User: What are the two sequences?

Reply: The target is an acyl dehydratase from Betaproteobacteria, possibly one domain of it: MHTPEPPVSAPEIRYYWEDLEVGSVMALGSVTPTREAILDFARQFDPQPFHLDEEAARASVFGALCASGWHTCAMAMRLMVDHFLRYAASQGSPGLEHIRWLKPVYPGDTLRLQSRVMERKPMRSRPDVGLVRTQWEMFNQRDEPVLQMDGWGMFKRRTPQAAADAPAPSEGAAAPQSGA

The starting design is a 69-residue minibinder: MAVYFPRSQADDAFRIVRENPGLSLSELREKAARYFAEKGVSPERAAGLAEIVASRARLEREGLASDLD

Folding the sequences together gives this model.
């Protein structure tokens, strides 16, 4: 019955390693967490009183029910995927160098995500992959920063390092001298 | 889909913030929008760059901005 289903086409890849210019910026859309979404995440992953209960939250340093910091990271990750990574030759990430939760996130806040490419380097062990260091920043509707994250991501190259390192062709060229 | 701003536009946006430390976010947005419109940037993209200016200004004023190495 389900063999054949309609093919699910992958989005066209627009961003390879070479396309992510150091110093460039992306606007990556926005999200507005609902109260129910905050409660659902907290019940599953961070069931501290100030993420679940209005009275406990009022008594806390946050002053009102607020999202887990990990929920804010998840919302940022979803915007990264939806607006950038699914159009990128992404090969994952070895991790984040820093995460900072700068301000609480409350139900109804509109959170926009921006990124800036901070550094780009080849991956010496993988001639077809390059590394991009990106800073991800999220702002609420009052332009207050609520989250900063930065780390390395891996992306396929349009031109593998061995091909990019090949000697310029000349008539009767010597054997290839790839840096791969 | 992301809206991509090349380094030249990002650098101009950040320069506007750096050169105008006394302007409010509202004033910075207006100045940035005019600047990019005069450079021929479409109204939609100029609005996006003005938003980046406001974000950068808040980061700078709170001591949270990172610089390129």
């Amino acid at each position: 019955m389900h063999t054949p289903e309609p093919p699910v086409s992958a989005p066209e890849i627009r961003y390879y390693w070479e396309d992510l210019e150091v110093g460039s910026v992306m606007a990556l859309g926005s999200v507005t967490p609902t109260r129910e979404a905050i409660l659902d995440f907290a019940r599953q992953f961070d069931p501290q009183p100030f993420h679940l209960d209005e009275e406990a939250a009022r008594a806390s340093v946050f002053g009102a029910l607020c999202a887990s910091g990990w929920h804010t990271c998840a919302m940022a990750m979803r915007l990264m995927v939806d607006h950038f990574l699914r159009y990128a030759a992404s090969q994952g990430s070895p991790g984040l160098e820093h995460i900072r939760w700068l301000k609480p996130v409350y139900p109804g806040d509109t959170l926009r995500l921006q990124s800036r490419v901070m550094e780009r380097k080849p991956m010496r062990s993988r001639p077809d992959v390059g590394l991009v260091r990106t800073q991800w920043e999220m702002f609420n509707q009052r332009d207050e920063p609520v989250l900063q994250m930065d780390g390395w991501g891996m992306f396929k190259r349009r031109t593998p390092q061995a091909a990019a390192d090949a000697p310029a062709p000349s008539e009767g060229a010597a054997a290839p001298q790839s840096g791969a | 889909m992301a809206v991509y701003f090349p380094r030249s536009q990002a650098d101009d946006a950040f320069r506007i913030v750096r050169e105008n430390p006394g302007l409010s976010l509202s004033e910075l947005r207006e100045k940035a929008a005019r600047y990019f419109a005069e450079k021929g940037v479409s109204p939609e993209r100029a609005a996006g760059l003005a938003e980046i200016v406001a974000s950068r200004a808040r980061l700078e004023r709170e001591g949270l901005a990172s610089d390129l190495d």

User: Where does the binder sit?

Reply: Mostly on the target's strands. A short binder strand pairs with target Val25 and Ala27, the third helix lies across target Arg112, Phe139 and the loop from Arg142 to Pro145, and the tail reaches target Met118. All structures and outcomes here are computed, and none has been checked by experiment. Each trial changes binder residues in the parent, the best design up to that point.

User: What happens with Tyr4Gln and Arg58His?

Reply: Tyr4, in the strand, rests on target Ser24 and Met26 and hydrogen-bonds to Ser24 and the backbone of Asp19 and Glu21. Arg58, in the third helix, hydrogen-bonds to the backbone of target Arg142 and lies against Asp143 and Glu144. The variant is predicted to bind far worse. It has no reliable placement, so neither change can be singled out.

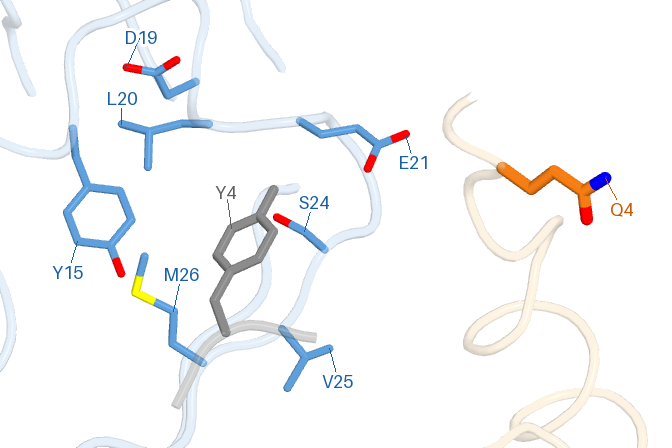
Tyr4Gln overlaid on the parent's pose near target Ser24 and Met26, with the old side chain gray, the new one orange and target residues blue. Each close-up shows one of several predicted models, with close polar atoms joined by dashes; the text goes by what most predictions agree on, which may be fewer bonds.

User: And Val3Ile with Ser66Arg?

Reply: Val3 pairs through its backbone with target Ala27, and Ser66, in the tail, hydrogen-bonds to target Gln135. This design is predicted to bind better and becomes the parent. Ile3 keeps the pairing. Arg66 forms a salt bridge with target Asp150 and a backbone hydrogen bond to Arg116, though it nears the positive Arg133. The bridge may help, but the gain belongs to the pair.

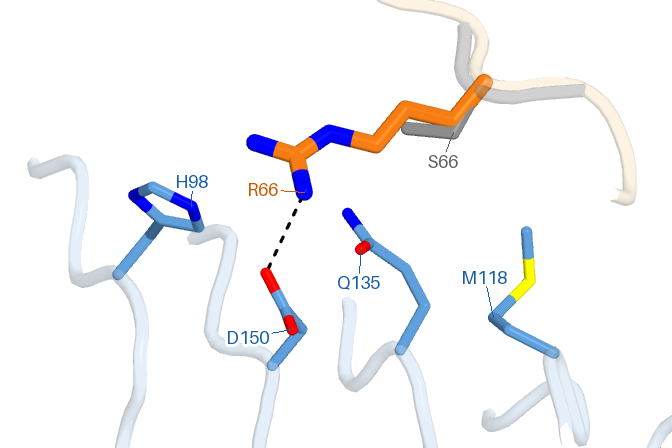
Ser66Arg beside target Gln135 and Asp150.

User: How about Ala2Leu and Leu68Met?

Reply: Ala2 touches target Met26 and His83, sharing a backbone hydrogen bond with the latter. Leu68, in the tail, covers target Val22, Gly23, Arg116 and Met118. Binding is predicted to be worse. Leu2 adds target Tyr15 and Leu28 but loses the hydrogen bond, Met68 keeps only Met118, and binder Met1 leaves target Arg14 and Tyr87. The larger residue at position 2 may displace the start of the chain.

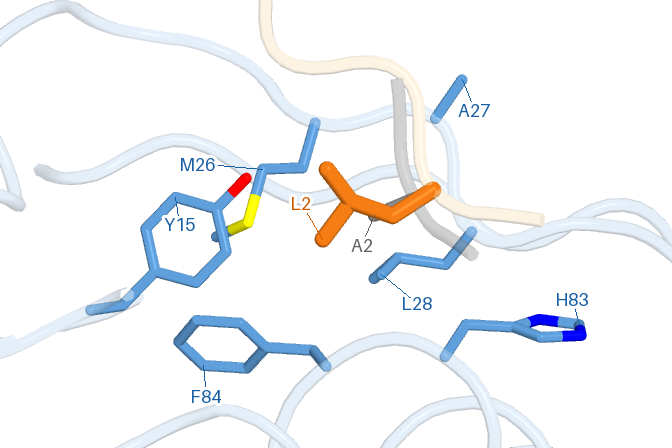
Ala2Leu among target Tyr15, Met26, Leu28 and His83.

User: What do Phe14Leu and Arg56Leu do?

Reply: Phe14, in the first helix, leans on target Arg116, and Arg56, in the third, sits near that same positive charge. Predicted binding is about the same, so the parent stays. Leu14 only grazes Arg116, and Leu56 makes no lasting contact. Lost packing may offset relieved repulsion, or neither may matter much.

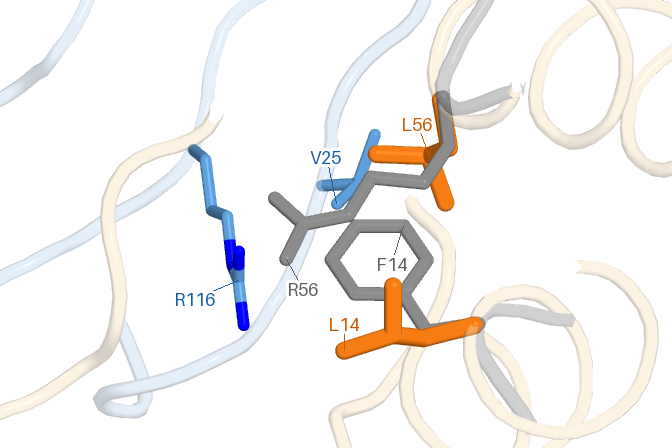
Phe14Leu and Arg56Leu with target Val25 and Arg116.

User: What about Pro6Trp with Arg7Lys?

Reply: Pro6, just after the strand, brushes target Glu21 and Ser24. Arg7 lies against target Glu21 and Gly23, with a backbone hydrogen bond to Glu21. The pair is predicted to bind far worse, and its position on the target is uncertain. Proline may shape the turn into the first helix, but there are no contacts to confirm that.

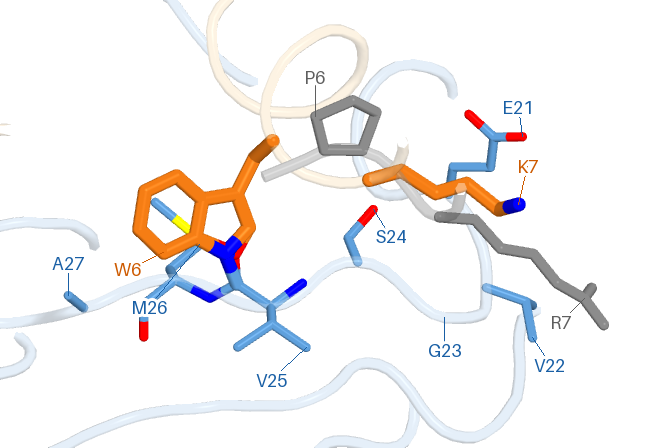
Pro6Trp and Arg7Lys along target Glu21 to Ala27.

User: And Ala10Lys with Leu59Gln?

Reply: Ala10, in the first helix, meets target Val25. Leu59, in the third, sits against target Glu137, Phe139 and Pro145. Far worse binding is predicted, with no dependable arrangement of the complex. Both changes put polar groups against largely nonpolar surface, so either could be responsible.

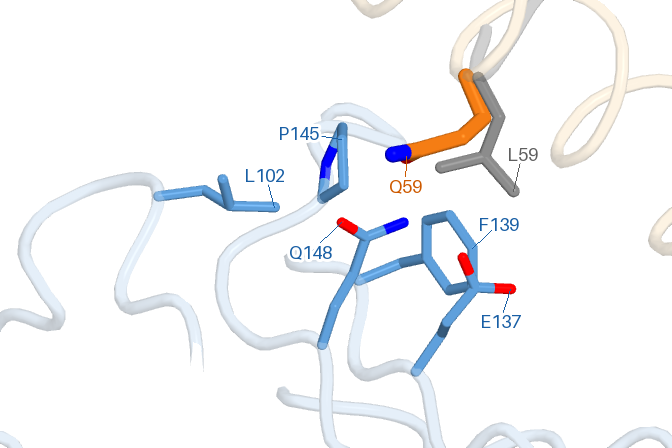
Leu59Gln overlaid on the parent's pose near target Glu137, Phe139 and Pro145.

User: How do Arg29Gln and Arg58Leu fare?

Reply: Arg29, in the second helix, forms a salt bridge with target Asp143, close to Arg112. Arg58 bonds to the backbone of target Arg142 and here forms a salt bridge with Glu144. The variant is predicted to bind far worse. Gln29 loses contact, Leu58 touches Asp143 and Glu144 without bonding, and binder Ser55 loses its hydrogen bond to target Gln114. Removing both positive charges probably leaves this acidic loop poorly matched.

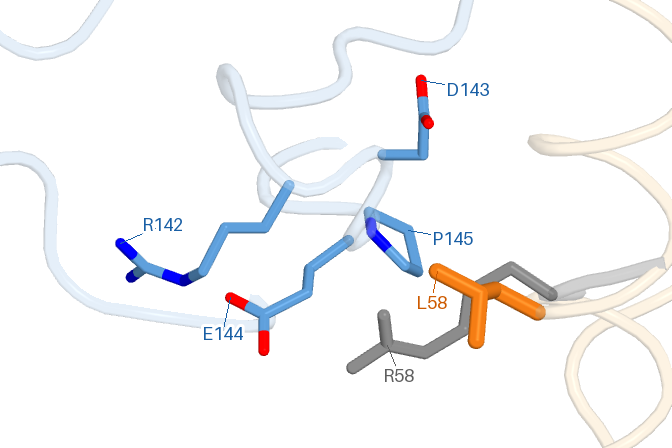
Arg58Leu at the target loop from Arg142 to Pro145.

User: What if Ile3Val is combined with Arg56Phe?

Reply: Ile3 pairs with target Ala27, and Arg56 is near target Arg116. The prediction is essentially unchanged. Val3 keeps the backbone pairing, and Phe56 just skims target Val25 and Gln114. Either beta-branched residue seems to suit the strand, and removing the like charge at position 56 again brings no evident gain.

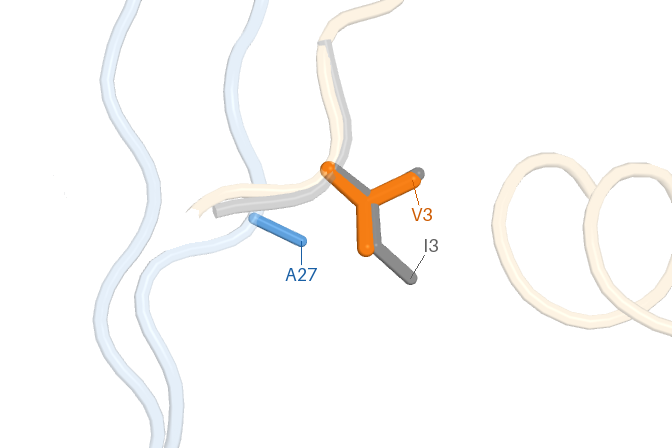
Ile3Val opposite target Ala27.

User: And Glu62Tyr with Leu68Met?

Reply: Glu62, in the third helix, touches target Pro145, while Leu68 covers target Val22, Gly23, Arg116 and Met118. This one is predicted to bind worse. Both new residues keep the same partners, so the contacts do not explain it. Met68 has now appeared in two setbacks, though never alone.

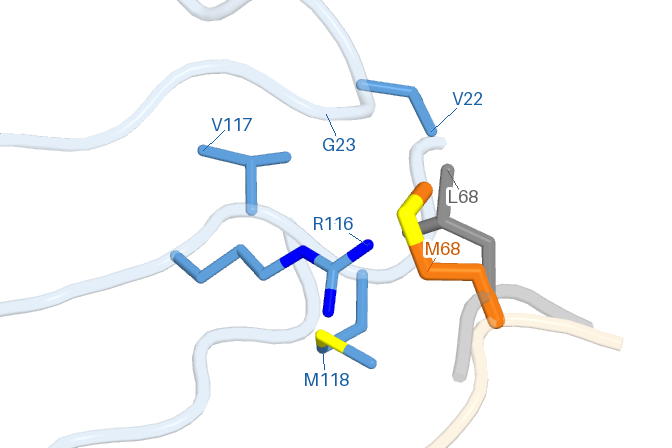
Leu68Met among target Val22, Gly23, Arg116 and Met118.

User: What comes of Tyr4Val and Glu51Asp?

Reply: Tyr4 rests on target Tyr15, Ser24 and Met26 and hydrogen-bonds to Asp19, Glu21 and Ser24. Glu51, in the third helix, forms a salt bridge with target Arg112. Together the changes are predicted to bind better, and both carry forward into the new parent. Val4 keeps Tyr15 and Met26 without the hydrogen bonds, and Asp51 touches Arg112 without the bridge. These losses do not explain a gain, though valine's preference for strands might contribute.

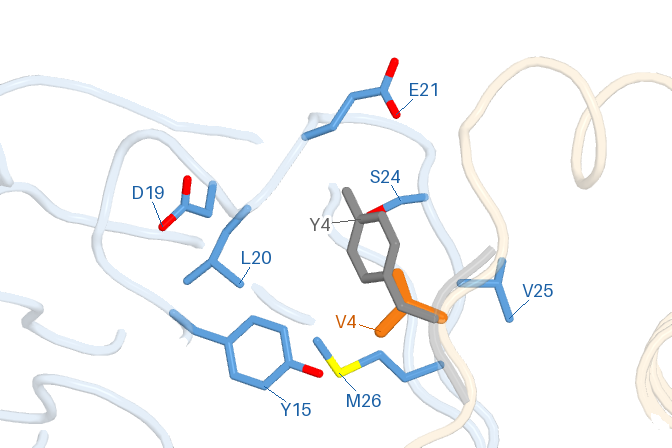
Tyr4Val near target Tyr15, Ser24 and Met26.

User: How about Ala2Leu with Leu59Lys?

Reply: Ala2 touches target Met26 and bonds to the backbone of His83, and Leu59 lies against target Glu137, Phe139 and Pro145. The result is predicted to bind far worse. Leu2 again loses that bond, and binder Met1 again leaves target Arg14 and Tyr87. Lys59 gains a salt bridge with Glu137 but gives up Phe139. As with glutamine, a polar residue seems a poor substitute there, though Leu2 may share the cost.

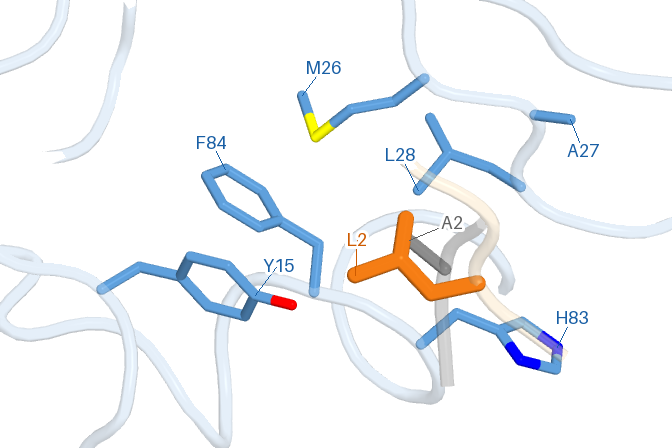
Ala2Leu beside target Tyr15, Met26, Leu28 and His83.

User: What about Phe14Trp and Arg58Trp?

Reply: Phe14 leans on target Arg116, and Arg58 bonds to the backbone of target Arg142 beside Asp143 and Glu144. Predicted binding is far worse. Trp14 still meets Arg116. Trp58 spreads over Asp143, Glu144 and Pro145 but loses the hydrogen bond, and binder Leu25 and Glu62 lose their contacts with that loop. Bulk probably cannot replace arginine's charge and bonding.

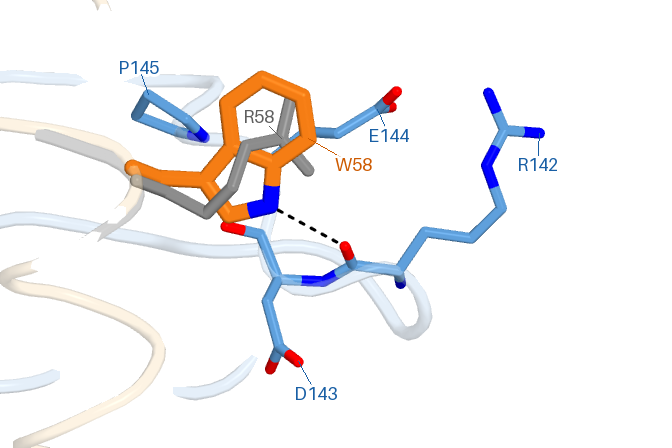
Arg58Trp against target Arg142 to Pro145.

User: And Gly48Ser with Arg66Ser?

Reply: Gly48, in the third helix, has no regular target partner. Arg66 forms a salt bridge with target Asp150, hydrogen-bonds to Gln135 and, through its backbone, to Arg116, and lies near Arg133. The variant is predicted to bind about as well as the parent. Ser48 brushes target Ala27, and Ser66 keeps only the backbone bond. The salt bridge therefore looks dispensable here, unless Ser48 compensates.

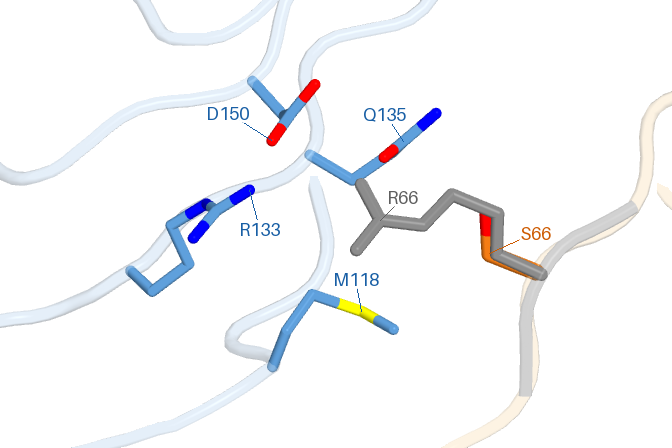
Arg66Ser near target Arg133, Gln135 and Asp150.

User: What do Met1Pro and Leu68Pro do?

Reply: Met1 touches target Arg14, Tyr15 and Tyr87, and Leu68 covers target Val22, Gly23, Arg116 and Met118. There is no clear shift in predicted binding. Pro1 retains only Tyr87, Pro68 keeps all but Gly23, and binder Asp67 gains a salt bridge with target Arg116. Both ends seem to tolerate a compact ring, perhaps helped by that bridge.

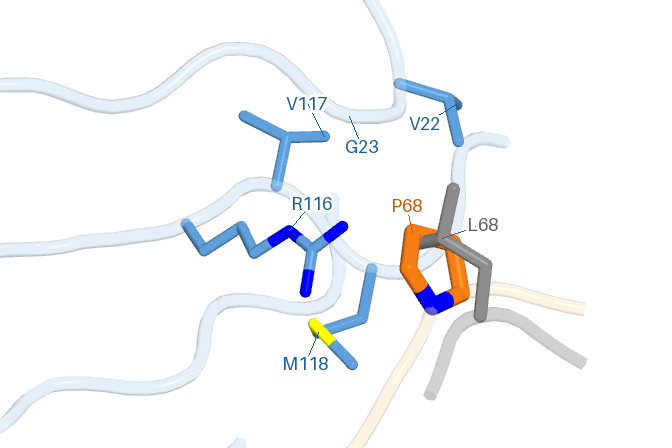
Leu68Pro beside target Val22, Arg116 and Met118.

User: How do Ala54Leu and Arg66Gln fare?

Reply: Ala54, in the third helix, grazes target Asp143, and Arg66 reaches target Arg116, Gln135 and Asp150. They are predicted to bind worse. Leu54 presses against Asp143, binder Leu25 loses that contact, and Gln66 keeps only the backbone bond to Arg116. Since Ser66 gives up the same contacts with little effect, crowding by Leu54 is the likelier cause.

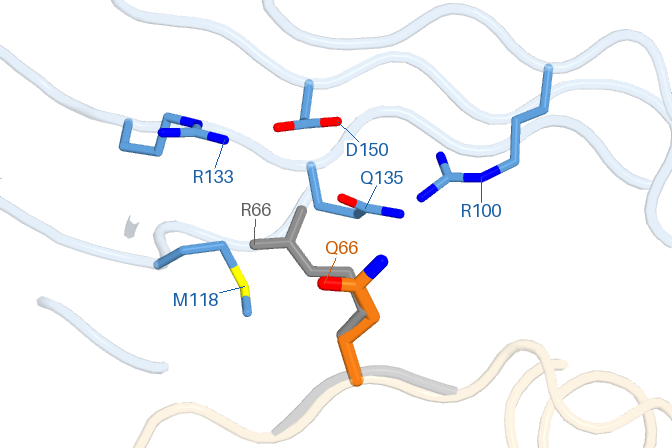
Arg66Gln near target Arg133, Gln135 and Asp150.

User: What happens with Val4Ala and Arg58Ile?

Reply: Val4 contacts target Tyr15 and Met26, and Arg58 holds target Arg142, Asp143 and Glu144. The design is predicted to bind far worse. Ala4 reaches only Met26, while Ile58 trades the acidic residues and the hydrogen bond for target Phe139 and Pro145. Both changes may cost something, but the result fits the other replacements of Arg58.

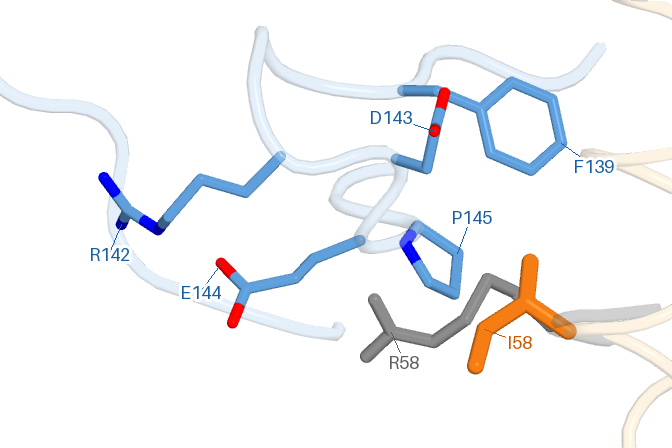
Arg58Ile beside target Phe139 and Arg142 to Pro145.

User: And Arg29Tyr with Arg58Lys?

Reply: Arg29 forms a salt bridge with target Asp143, and Arg58 bonds to the backbone of target Arg142 while touching Asp143 and Glu144. Worse binding is predicted. Tyr29 makes no sustained contact, and Lys58 touches only Asp143. The drop is smaller than with other residues at position 58, suggesting that charge helps while arginine's reach and hydrogen bonding add more. The partner changes differ, however.

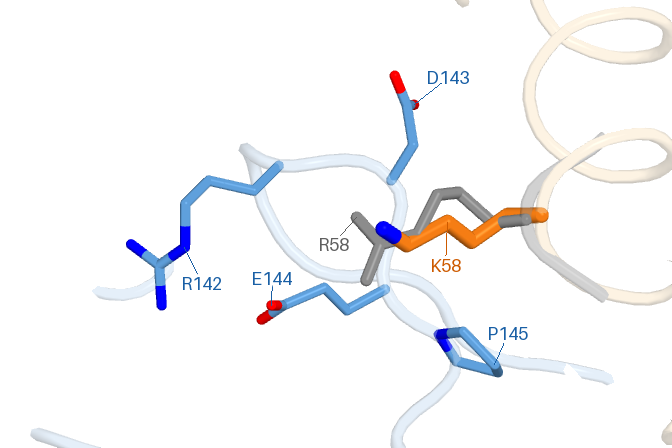
Arg58Lys at target Arg142 to Pro145.

User: Which design is best overall?

Reply: The one carrying Val3Ile, Tyr4Val, Glu51Asp and Ser66Arg. It is predicted to bind far better than the start, with a confidently modelled interface: MAIVFPRSQADDAFRIVRENPGLSLSELREKAARYFAEKGVSPERAAGLADIVASRARLEREGLARDLD

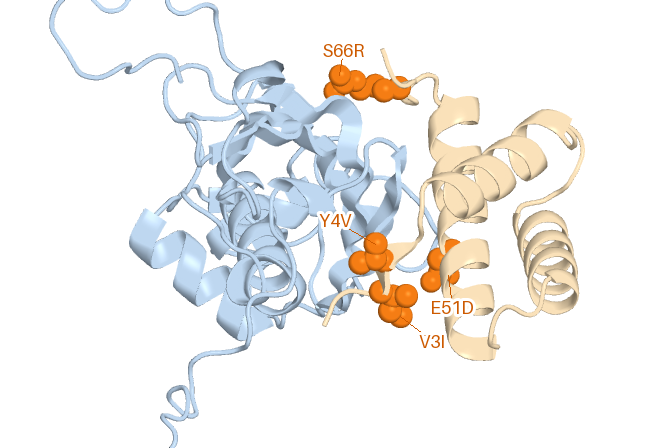
The final complex, with the target pale blue, the binder pale orange and the side chains that differ from the start as orange spheres.

User: What does this target want from a binder?

Reply: The predictions favor a strand paired with target Val25 and Ala27, with isoleucine or valine at binder position 3, valine at 4 against target Tyr15 and Met26, and a small Ala2 bonded to target His83. They favor keeping Pro6, Arg7 and Ala10 just beyond it.

At the target's acidic loop, they favor binder Arg58 bonded to the Arg142 backbone and binder Arg29 paired with Asp143. Every replacement of Arg58 accompanies worse predicted binding. Next to it, nonpolar Leu59 suits target Phe139 and Pro145. Binder positions 1, 56 and 66 look more permissive, and 68 accepts leucine or proline.

The predictions argue against uncharged residues at binder position 58, polar ones at 59, added bulk at 2 or 54, and possibly methionine at 68. Since every change comes in a pair, each of these preferences remains an inference.